Biochemist: This target is an ArsR/SmtB family transcription factor from unclassified Roseibium, and the binder is a nanobody. The site is awkward: small, polar residues at a helix and its neighbouring loop sit beside a strand that mixes greasy side chains with charged ones. A binder has to satisfy the polar groups without wasting the greasy ones. Here are the two chains, each numbered sequentially from its first residue.

Target sequence: MDRAFHALGDGTRREIISMLARSGAQSANQLRAPFNVAQPTISKHLKVLETAGLVRREVAGRVHLFHLETAPLQQAEDWIASHRSFWEGTLRRLDQFVGATDPEDGTS

Starting nanobody: QVQLVETGGGLVQPGGSLRLSCTASGFNSNYKSMTWYRQAPGKQRELVAVILLDDDETNYTDSVRGRFTISRDNTKNMVYLQMNSLKPEDTAVYYCNVPATDSWGQGTQVTVSS

Here is the predicted structure of the unmutated complex.
């Protein structure tokens, strides 16, 4: 879980995940093309994603195919959902404590 | 949802050749690769060959390199596996796959036996 949140904290890594979700397994060269950066930069991002379990590598000779793995994403989503429910409950209790008659969309 | 149909398997003697075909229906033009896998009895499914759909770059596992060739028809959603110099250890069910999906066809049986 901690590795998944760390890996998702980078804009390039989030885009790599989106590319894999949209287009399926790809090589490092295919993933690099839209970013117009050197190959080692993409390889470093892919290693972070792989260590987090968000991508899986499959090898055919010199071609390494990177597959998206969704299980760690589901775990992160579940954690966010549980804490969002907590914060929504806390915000309602705080609003009631202040005694305000604010509209529902005024809570923030 | 992609649907995959593999054909072209059969019984062949060692040293023989077969050409496998895969028809992919429901193919998304954004997909970036197609693959052939095989599974021998009692073994895990293994990657055999890959073709990258942007430039038709191909690659192979070491056990089939120089003997197998993956290709595709640019005007159709078809991929092929030409298998030459077949060996008994190539005996397996062969599957094509679009890695963006977890969908598998029935596969096609290849048996290499004298």

Structural biologist: On the target, the polar part includes Ser23, Gln26, Ser27 and Gln30, with Ala25 among them. The strand side offers Ala60, Val63 and Leu65, plus the charges of Glu58 and Arg62. Everything I say about structure and binding is a likely but unverified prediction from a structural model, not a measurement. Each change is made on the best design so far, which I'll call the template.

Biochemist: Start in CDR1, with leucine in place of Tyr31. The tyrosine rests against the target's Ser23. Would that help or hurt the interaction with the target?

Structural biologist: Neither, really; predicted binding is about the same, so the template stays. Leu31 hardly reaches Ser23. The tyrosine's contact probably contributes little.

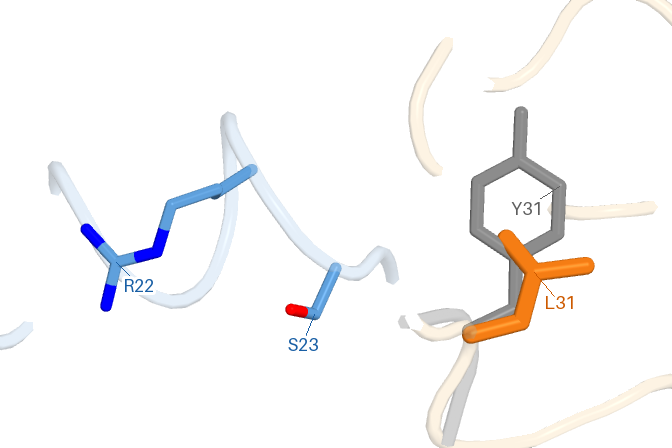
Leucine in place of Tyr31, with the old side chain in gray, the new one in orange and the target's Arg22 and Ser23 in blue. Throughout, dashed lines are the polar contacts of just the one model drawn; only those that persist from model to model count as bonds in the text.

Biochemist: Next door, aspartate in place of Asn30, whose backbone hydrogen-bonds to Ser23 of the target. Should I prioritize it when choosing which binders to make?

Structural biologist: No particular reason; predicted binding is essentially unchanged, and the template is kept. Asp30 makes the same backbone bond, which likely explains why swapping the side chain matters so little.

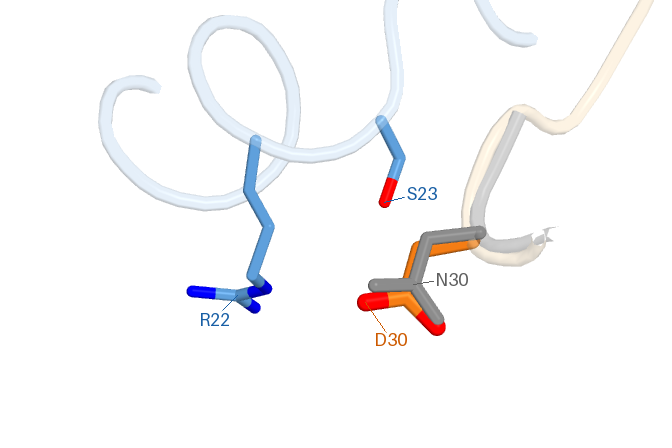
Aspartate in place of Asn30, shown with the target's Arg22 and Ser23.

Biochemist: Now a pair: tryptophan in place of Lys32 and arginine in place of Glu57. Lys32 pairs backbone to backbone with Ser23, makes another backbone hydrogen bond to Gln30, and lies against Ser23 and Gln26. Glu57 only grazes Val63. Does this design strengthen or weaken the complex with the target?

Structural biologist: It weakens it, by a large predicted margin, so the template stands. The model can't place either new residue reliably, so there are no new contacts to interpret. Nor can the pair say which change is responsible.

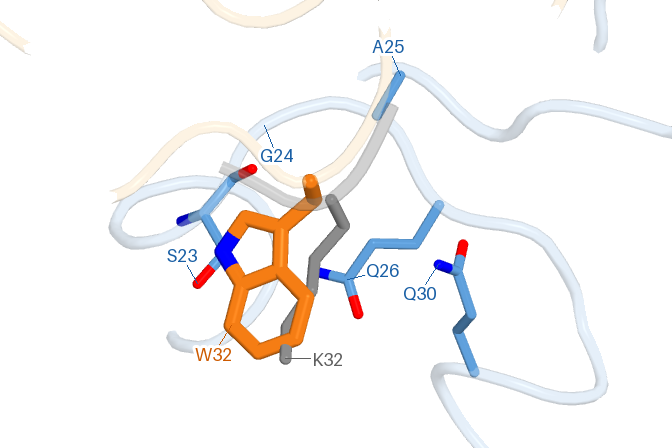
Tryptophan in place of Lys32, laid onto the earlier design's pose, with the target's Ser23, Gly24, Ala25, Gln26 and Gln30.

Biochemist: Then take position 32 alone: aspartate in place of Lys32, with the same contacts at stake. Characterise the binding outcome.

Structural biologist: Severely impaired binding, as predicted, and the template remains. Again the placement is too uncertain to read contacts. Aspartate is shorter than lysine and carries the opposite charge; either could be the problem.

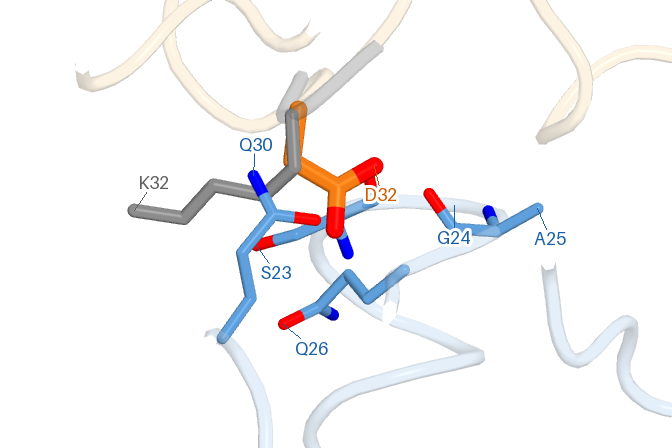
Aspartate in place of Lys32, laid onto the earlier design's pose, with the target's Ser23, Gly24, Ala25, Gln26 and Gln30.

Biochemist: Another pair: valine in place of Ser33 and tyrosine in place of Thr58. The Ser33 side chain hydrogen-bonds to the backbone of Ala25, while Thr58 has no steady contact. Would they help or hurt?

Structural biologist: Help; the model ranks this design plainly better, and it becomes the template. Val33 gives up the hydrogen bond and meets Leu65 instead, a greasy match that may be favourable. Tyr58 finds no steady contact, and Tyr31 loses its touch on Ser23. The two changes came together, so the credit can't be divided.

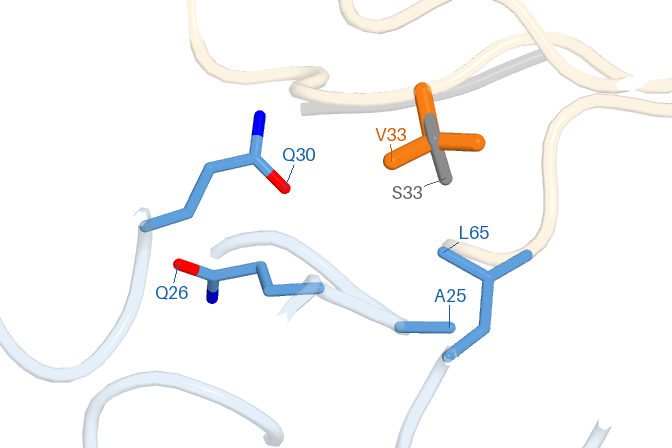
Valine in place of Ser33, shown with the target's Ala25, Gln26, Gln30 and Leu65.

Biochemist: On that template, consider arginine in place of Lys32 with histidine in place of Leu53. Lys32 still touches Ser23 and Gln26 and bonds through its backbone to Gln30; Leu53 comes only marginally near Gln30. Should I prioritize this design?

Structural biologist: No, deprioritize it; predicted binding falls sharply, and the template holds. Neither new residue has a dependable position. Arginine keeps lysine's positive charge, so charge alone wouldn't rescue this pair, but the fault could lie at either position.

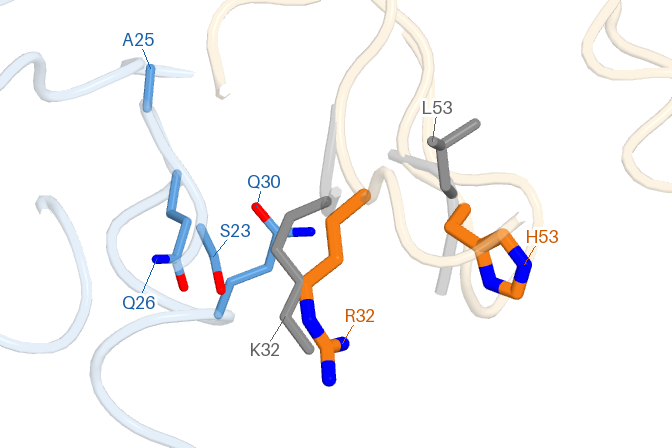
Arginine in place of Lys32 and histidine in place of Leu53, laid onto the earlier design's pose, with the target's Ser23, Ala25, Gln26 and Gln30.

Biochemist: So isolate position 53, with alanine in place of Leu53. Given that marginal approach to Gln30, does it strengthen or weaken the complex?

Structural biologist: It weakens it, and the predicted loss is large; the template is unchanged. The pose is unreliable here too. Leu53's slight contact doesn't account for so big an effect. Perhaps its bulk supports the CDR2 loop, but that is only an inference.

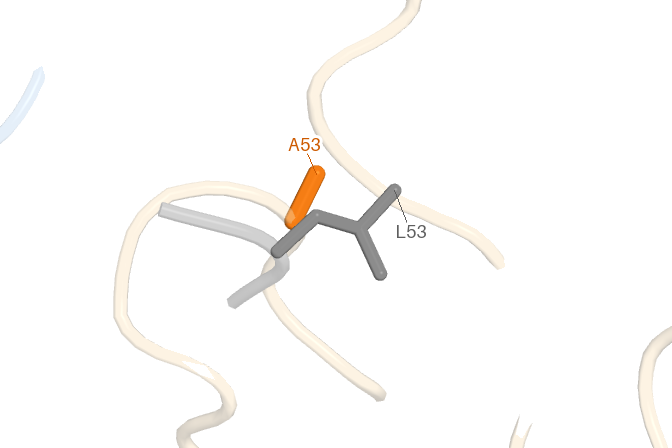
Alanine in place of Leu53, with no target residue close enough to be drawn.

Biochemist: Next, isoleucine in place of Asn30 together with aspartate in place of Glu57. Asn30 supplies its backbone bond to Ser23, and Glu57 just brushes Val63. Characterise the binding outcome.

Structural biologist: Unchanged binding, by prediction, so the template stays. Ile30 keeps the backbone bond and adds contact with Arg22, while Asp57 forms a salt bridge with Arg62. Val33, however, loses Leu65, which may offset those gains.

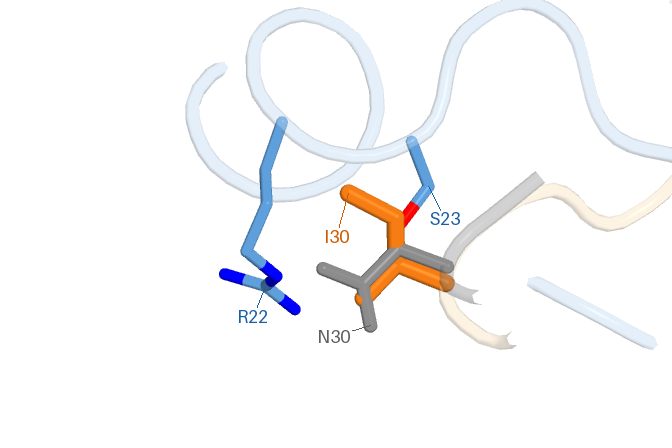
Isoleucine in place of Asn30, shown with the target's Arg22 and Ser23.

Biochemist: What about arginine in place of Asp54, which hydrogen-bonds to the target's Gln30? Would it help or hurt the interaction?

Structural biologist: Hurt; binding is predicted to be worse, and the template is retained. Arg54 has no trustworthy placement. It is bulkier and reverses the charge, and one or both may be unwelcome beside Gln30.

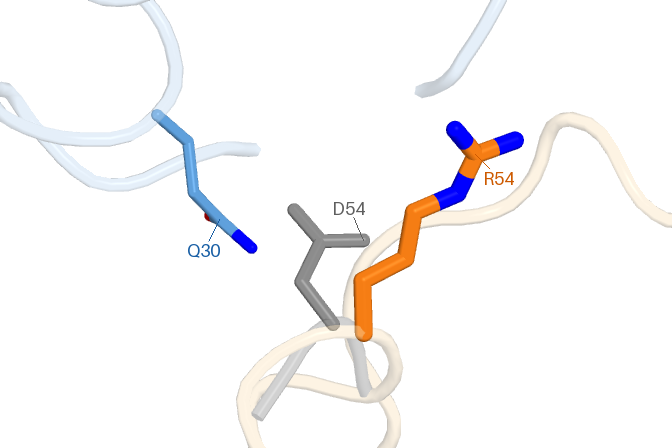
Arginine in place of Asp54, shown with the target's Gln30.

Biochemist: Now glycine in place of Asn59, which lies against Ala60, Gly61 and Val63 on the strand side. Should I prioritize it?

Structural biologist: Yes, prioritize it; predicted binding rises plainly, and this is the new template. Yet Gly59 keeps only faint contact with Ala60 and Val63, and Val33 no longer meets Leu65. The contacts don't explain the gain.

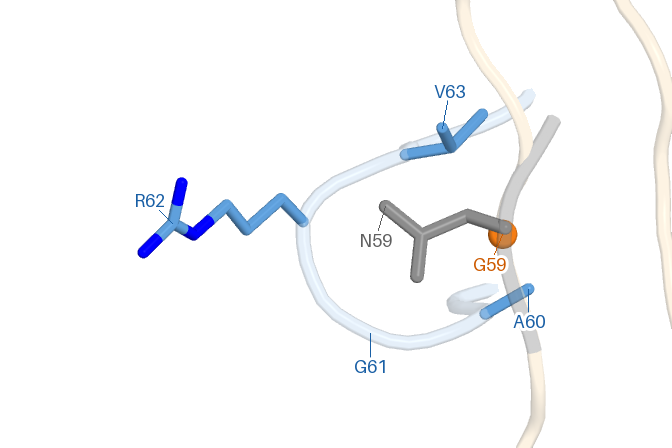
Glycine in place of Asn59, shown with the target's Ala60, Gly61, Arg62 and Val63.

Biochemist: On this template, try lysine in place of Leu52, which covers Ser27 and Gln30. Does it strengthen or weaken the complex?

Structural biologist: It does neither, according to the model; the template stays. Lys52 touches the same two residues, and Val33 regains Leu65. A long side chain with a polar end can plausibly sit beside Ser27 and Gln30 about as well as leucine does.

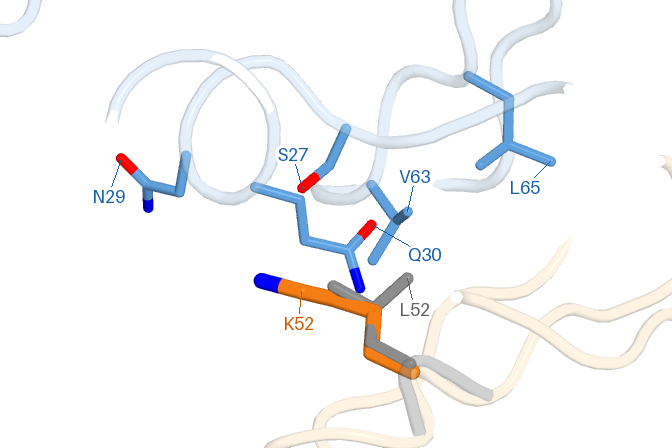
Lysine in place of Leu52, shown with the target's Ser27, Asn29, Gln30, Val63 and Leu65.

Biochemist: Back to position 59, with aspartate in place of Gly59. The glycine has only those faint contacts with Ala60 and Val63. Characterise the binding outcome.

Structural biologist: Unchanged binding, as computed, and the template is kept. That is despite a salt bridge to Arg62, a side-chain hydrogen bond to Arg62's backbone, and contact with Ala60, Gly61 and Val63. The cost of stripping water from the charges may cancel the gain.

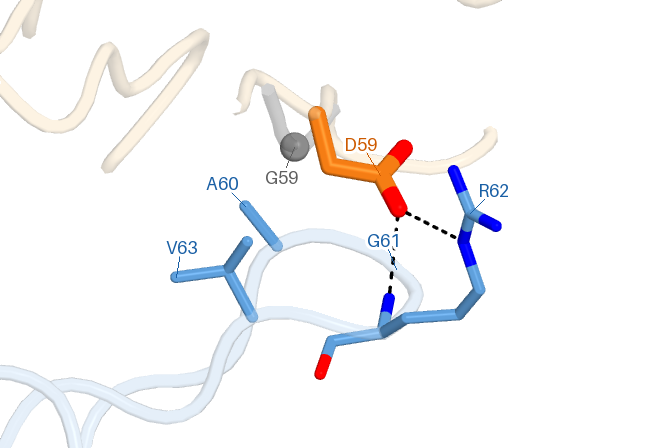
Aspartate in place of Gly59, shown with the target's Ala60, Gly61, Arg62 and Val63.

Biochemist: Consider phenylalanine in place of Leu52 plus leucine in place of Tyr58. Leu52 covers Ser27 and Gln30; Tyr58 is only slightly in touch with Val63. Would they help or hurt?

Structural biologist: Hurt; the prediction is worse binding, so the template stands. Phe52 keeps Ser27 and Gln30 and adds Val63 and Leu65, Leu58 stays marginal, and Val33 meets Leu65 again. More contact with a worse result is something the contacts don't explain, and the two changes can't be separated.

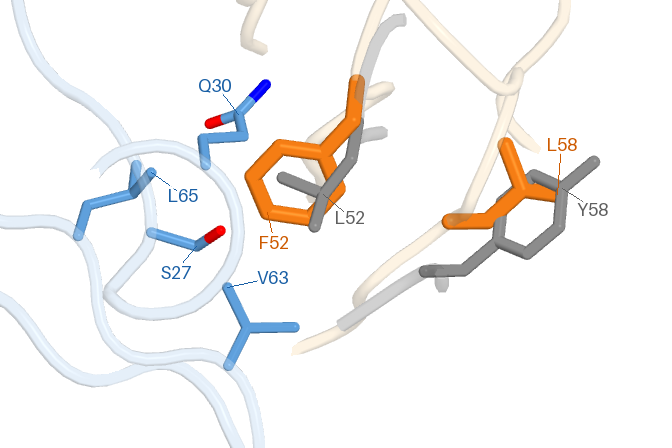
Phenylalanine in place of Leu52 and leucine in place of Tyr58, shown with the target's Ser27, Gln30, Val63 and Leu65.

Biochemist: And phenylalanine in place of Gly59, starting from the same faint contacts with Ala60 and Val63? Should I prioritize it?

Structural biologist: No, deprioritize it; binding is predicted to fall, and the template remains. Phe59 does touch Ala60, Arg62 and Val63, but a large aromatic ring may simply be too bulky here.

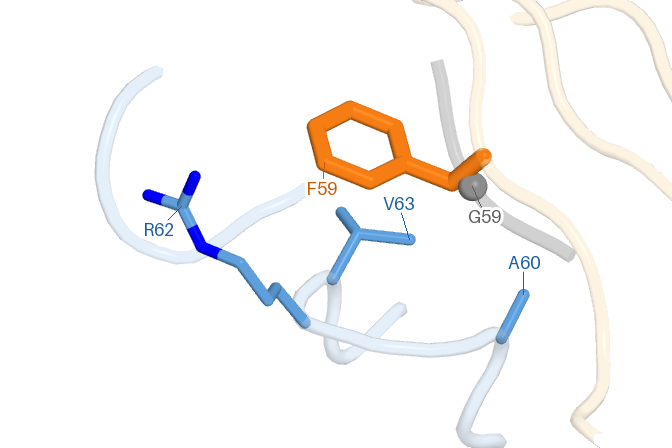
Phenylalanine in place of Gly59, shown with the target's Ala60, Arg62 and Val63.

Biochemist: Next, histidine in place of Leu52 with serine in place of Asp54. Leu52 covers Ser27 and Gln30, and Asp54 hydrogen-bonds to Gln30. Does this pair strengthen or weaken the complex?

Structural biologist: Neither, in the model's estimate; the template stays. His52 hydrogen-bonds to Ser27 and still touches Gln30, while Ser54 has no steady contact. Val33 regains Leu65, and Pro99 gains a backbone-to-backbone bond with Ala25. Gains and losses may balance.

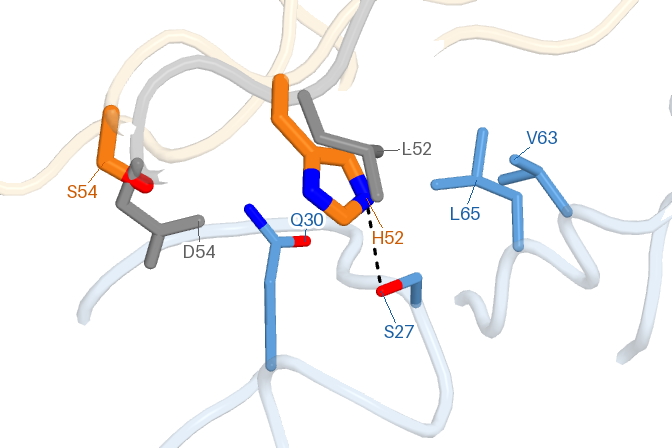
Histidine in place of Leu52 and serine in place of Asp54, shown with the target's Ser27, Gln30, Val63 and Leu65.

Biochemist: In CDR3, take leucine in place of Pro99, which rests against Ala25. Characterise the binding outcome.

Structural biologist: Improved binding, plainly so by prediction, and this becomes the template. Leu99 stays on Ala25, pairs with it backbone to backbone, and extends to His67. Its larger greasy side chain probably covers more of the target than proline could.

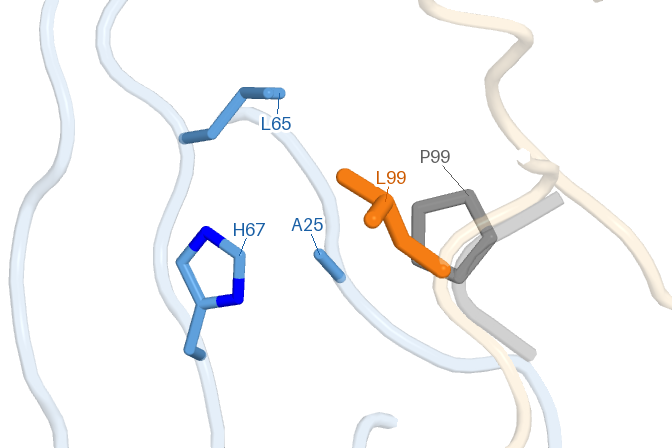
Leucine in place of Pro99, shown with the target's Ala25, Leu65 and His67.

Biochemist: On that template, try glycine in place of Leu52, which still covers Ser27 and Gln30. Would it help or hurt?

Structural biologist: Hurt, and badly, in the prediction; the template holds. Gly52 only skims Gln30. Asn30 loses its bond to Ser23 and Asp54 its contacts with Gln30, though Val33 regains Leu65 and Glu57 bonds to Ser27. Removing the side chain probably costs needed contact at this position.

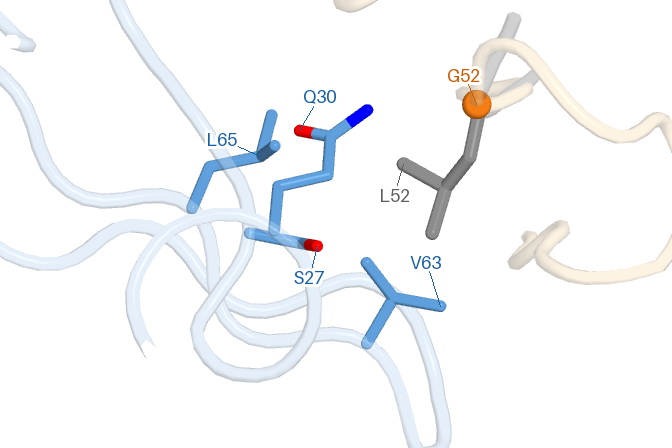
Glycine in place of Leu52, shown with the target's Ser27, Gln30, Val63 and Leu65.

Biochemist: Which design finishes as the best?

Structural biologist: The one carrying Val33, Tyr58, Gly59 and Leu99. It is predicted to bind far better than the start, with moderate confidence in its interface.

Final nanobody: QVQLVETGGGLVQPGGSLRLSCTASGFNSNYKVMTWYRQAPGKQRELVAVILLDDDEYGYTDSVRGRFTISRDNTKNMVYLQMNSLKPEDTAVYYCNVLATDSWGQGTQVTVSS

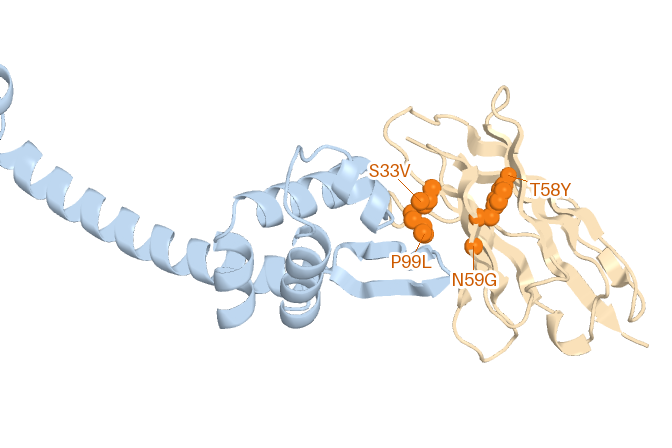
The whole final complex, with the target in pale blue, the binder in pale orange and the side chains that differ from the start as orange spheres.

Biochemist: So what does this target want from a binder?

Structural biologist: The predictions favor keeping Lys32, which serves Ser23, Gln26 and Gln30. Aspartate there fails alone; tryptophan and arginine fail only in pairs, so their own effects are less certain. They also favor keeping Leu53, despite its slight contact.

Position 52 needs a real side chain over Ser27 and Gln30. Leucine and lysine rank alike, histidine is tolerated alongside Ser54, and glycine is strongly disfavored. Phenylalanine is doubtful, having been tried only with Leu58. At 54, aspartate suits Gln30 and arginine should be avoided; serine passes only alongside His52.

Against Ala60 and Val63, position 59 favors glycine over asparagine. Aspartate matches glycine, but bulky phenylalanine doesn't. At 99, a greasy leucine reaching Ala25 and His67 is favored over proline. Val33 and Tyr58 are worth keeping together, since their separate shares are unknown.

Positions 30 and 31 look forgiving, provided the backbone bond from 30 to Ser23 survives. Tyr37 and Leu47 at Glu58, Val50 at Val63 and Leu65, and Tyr60 at Gly61 complete the interface, but no change tests them. Above all, avoid judging a change by added contacts alone: here, several bring more contact without any predicted gain.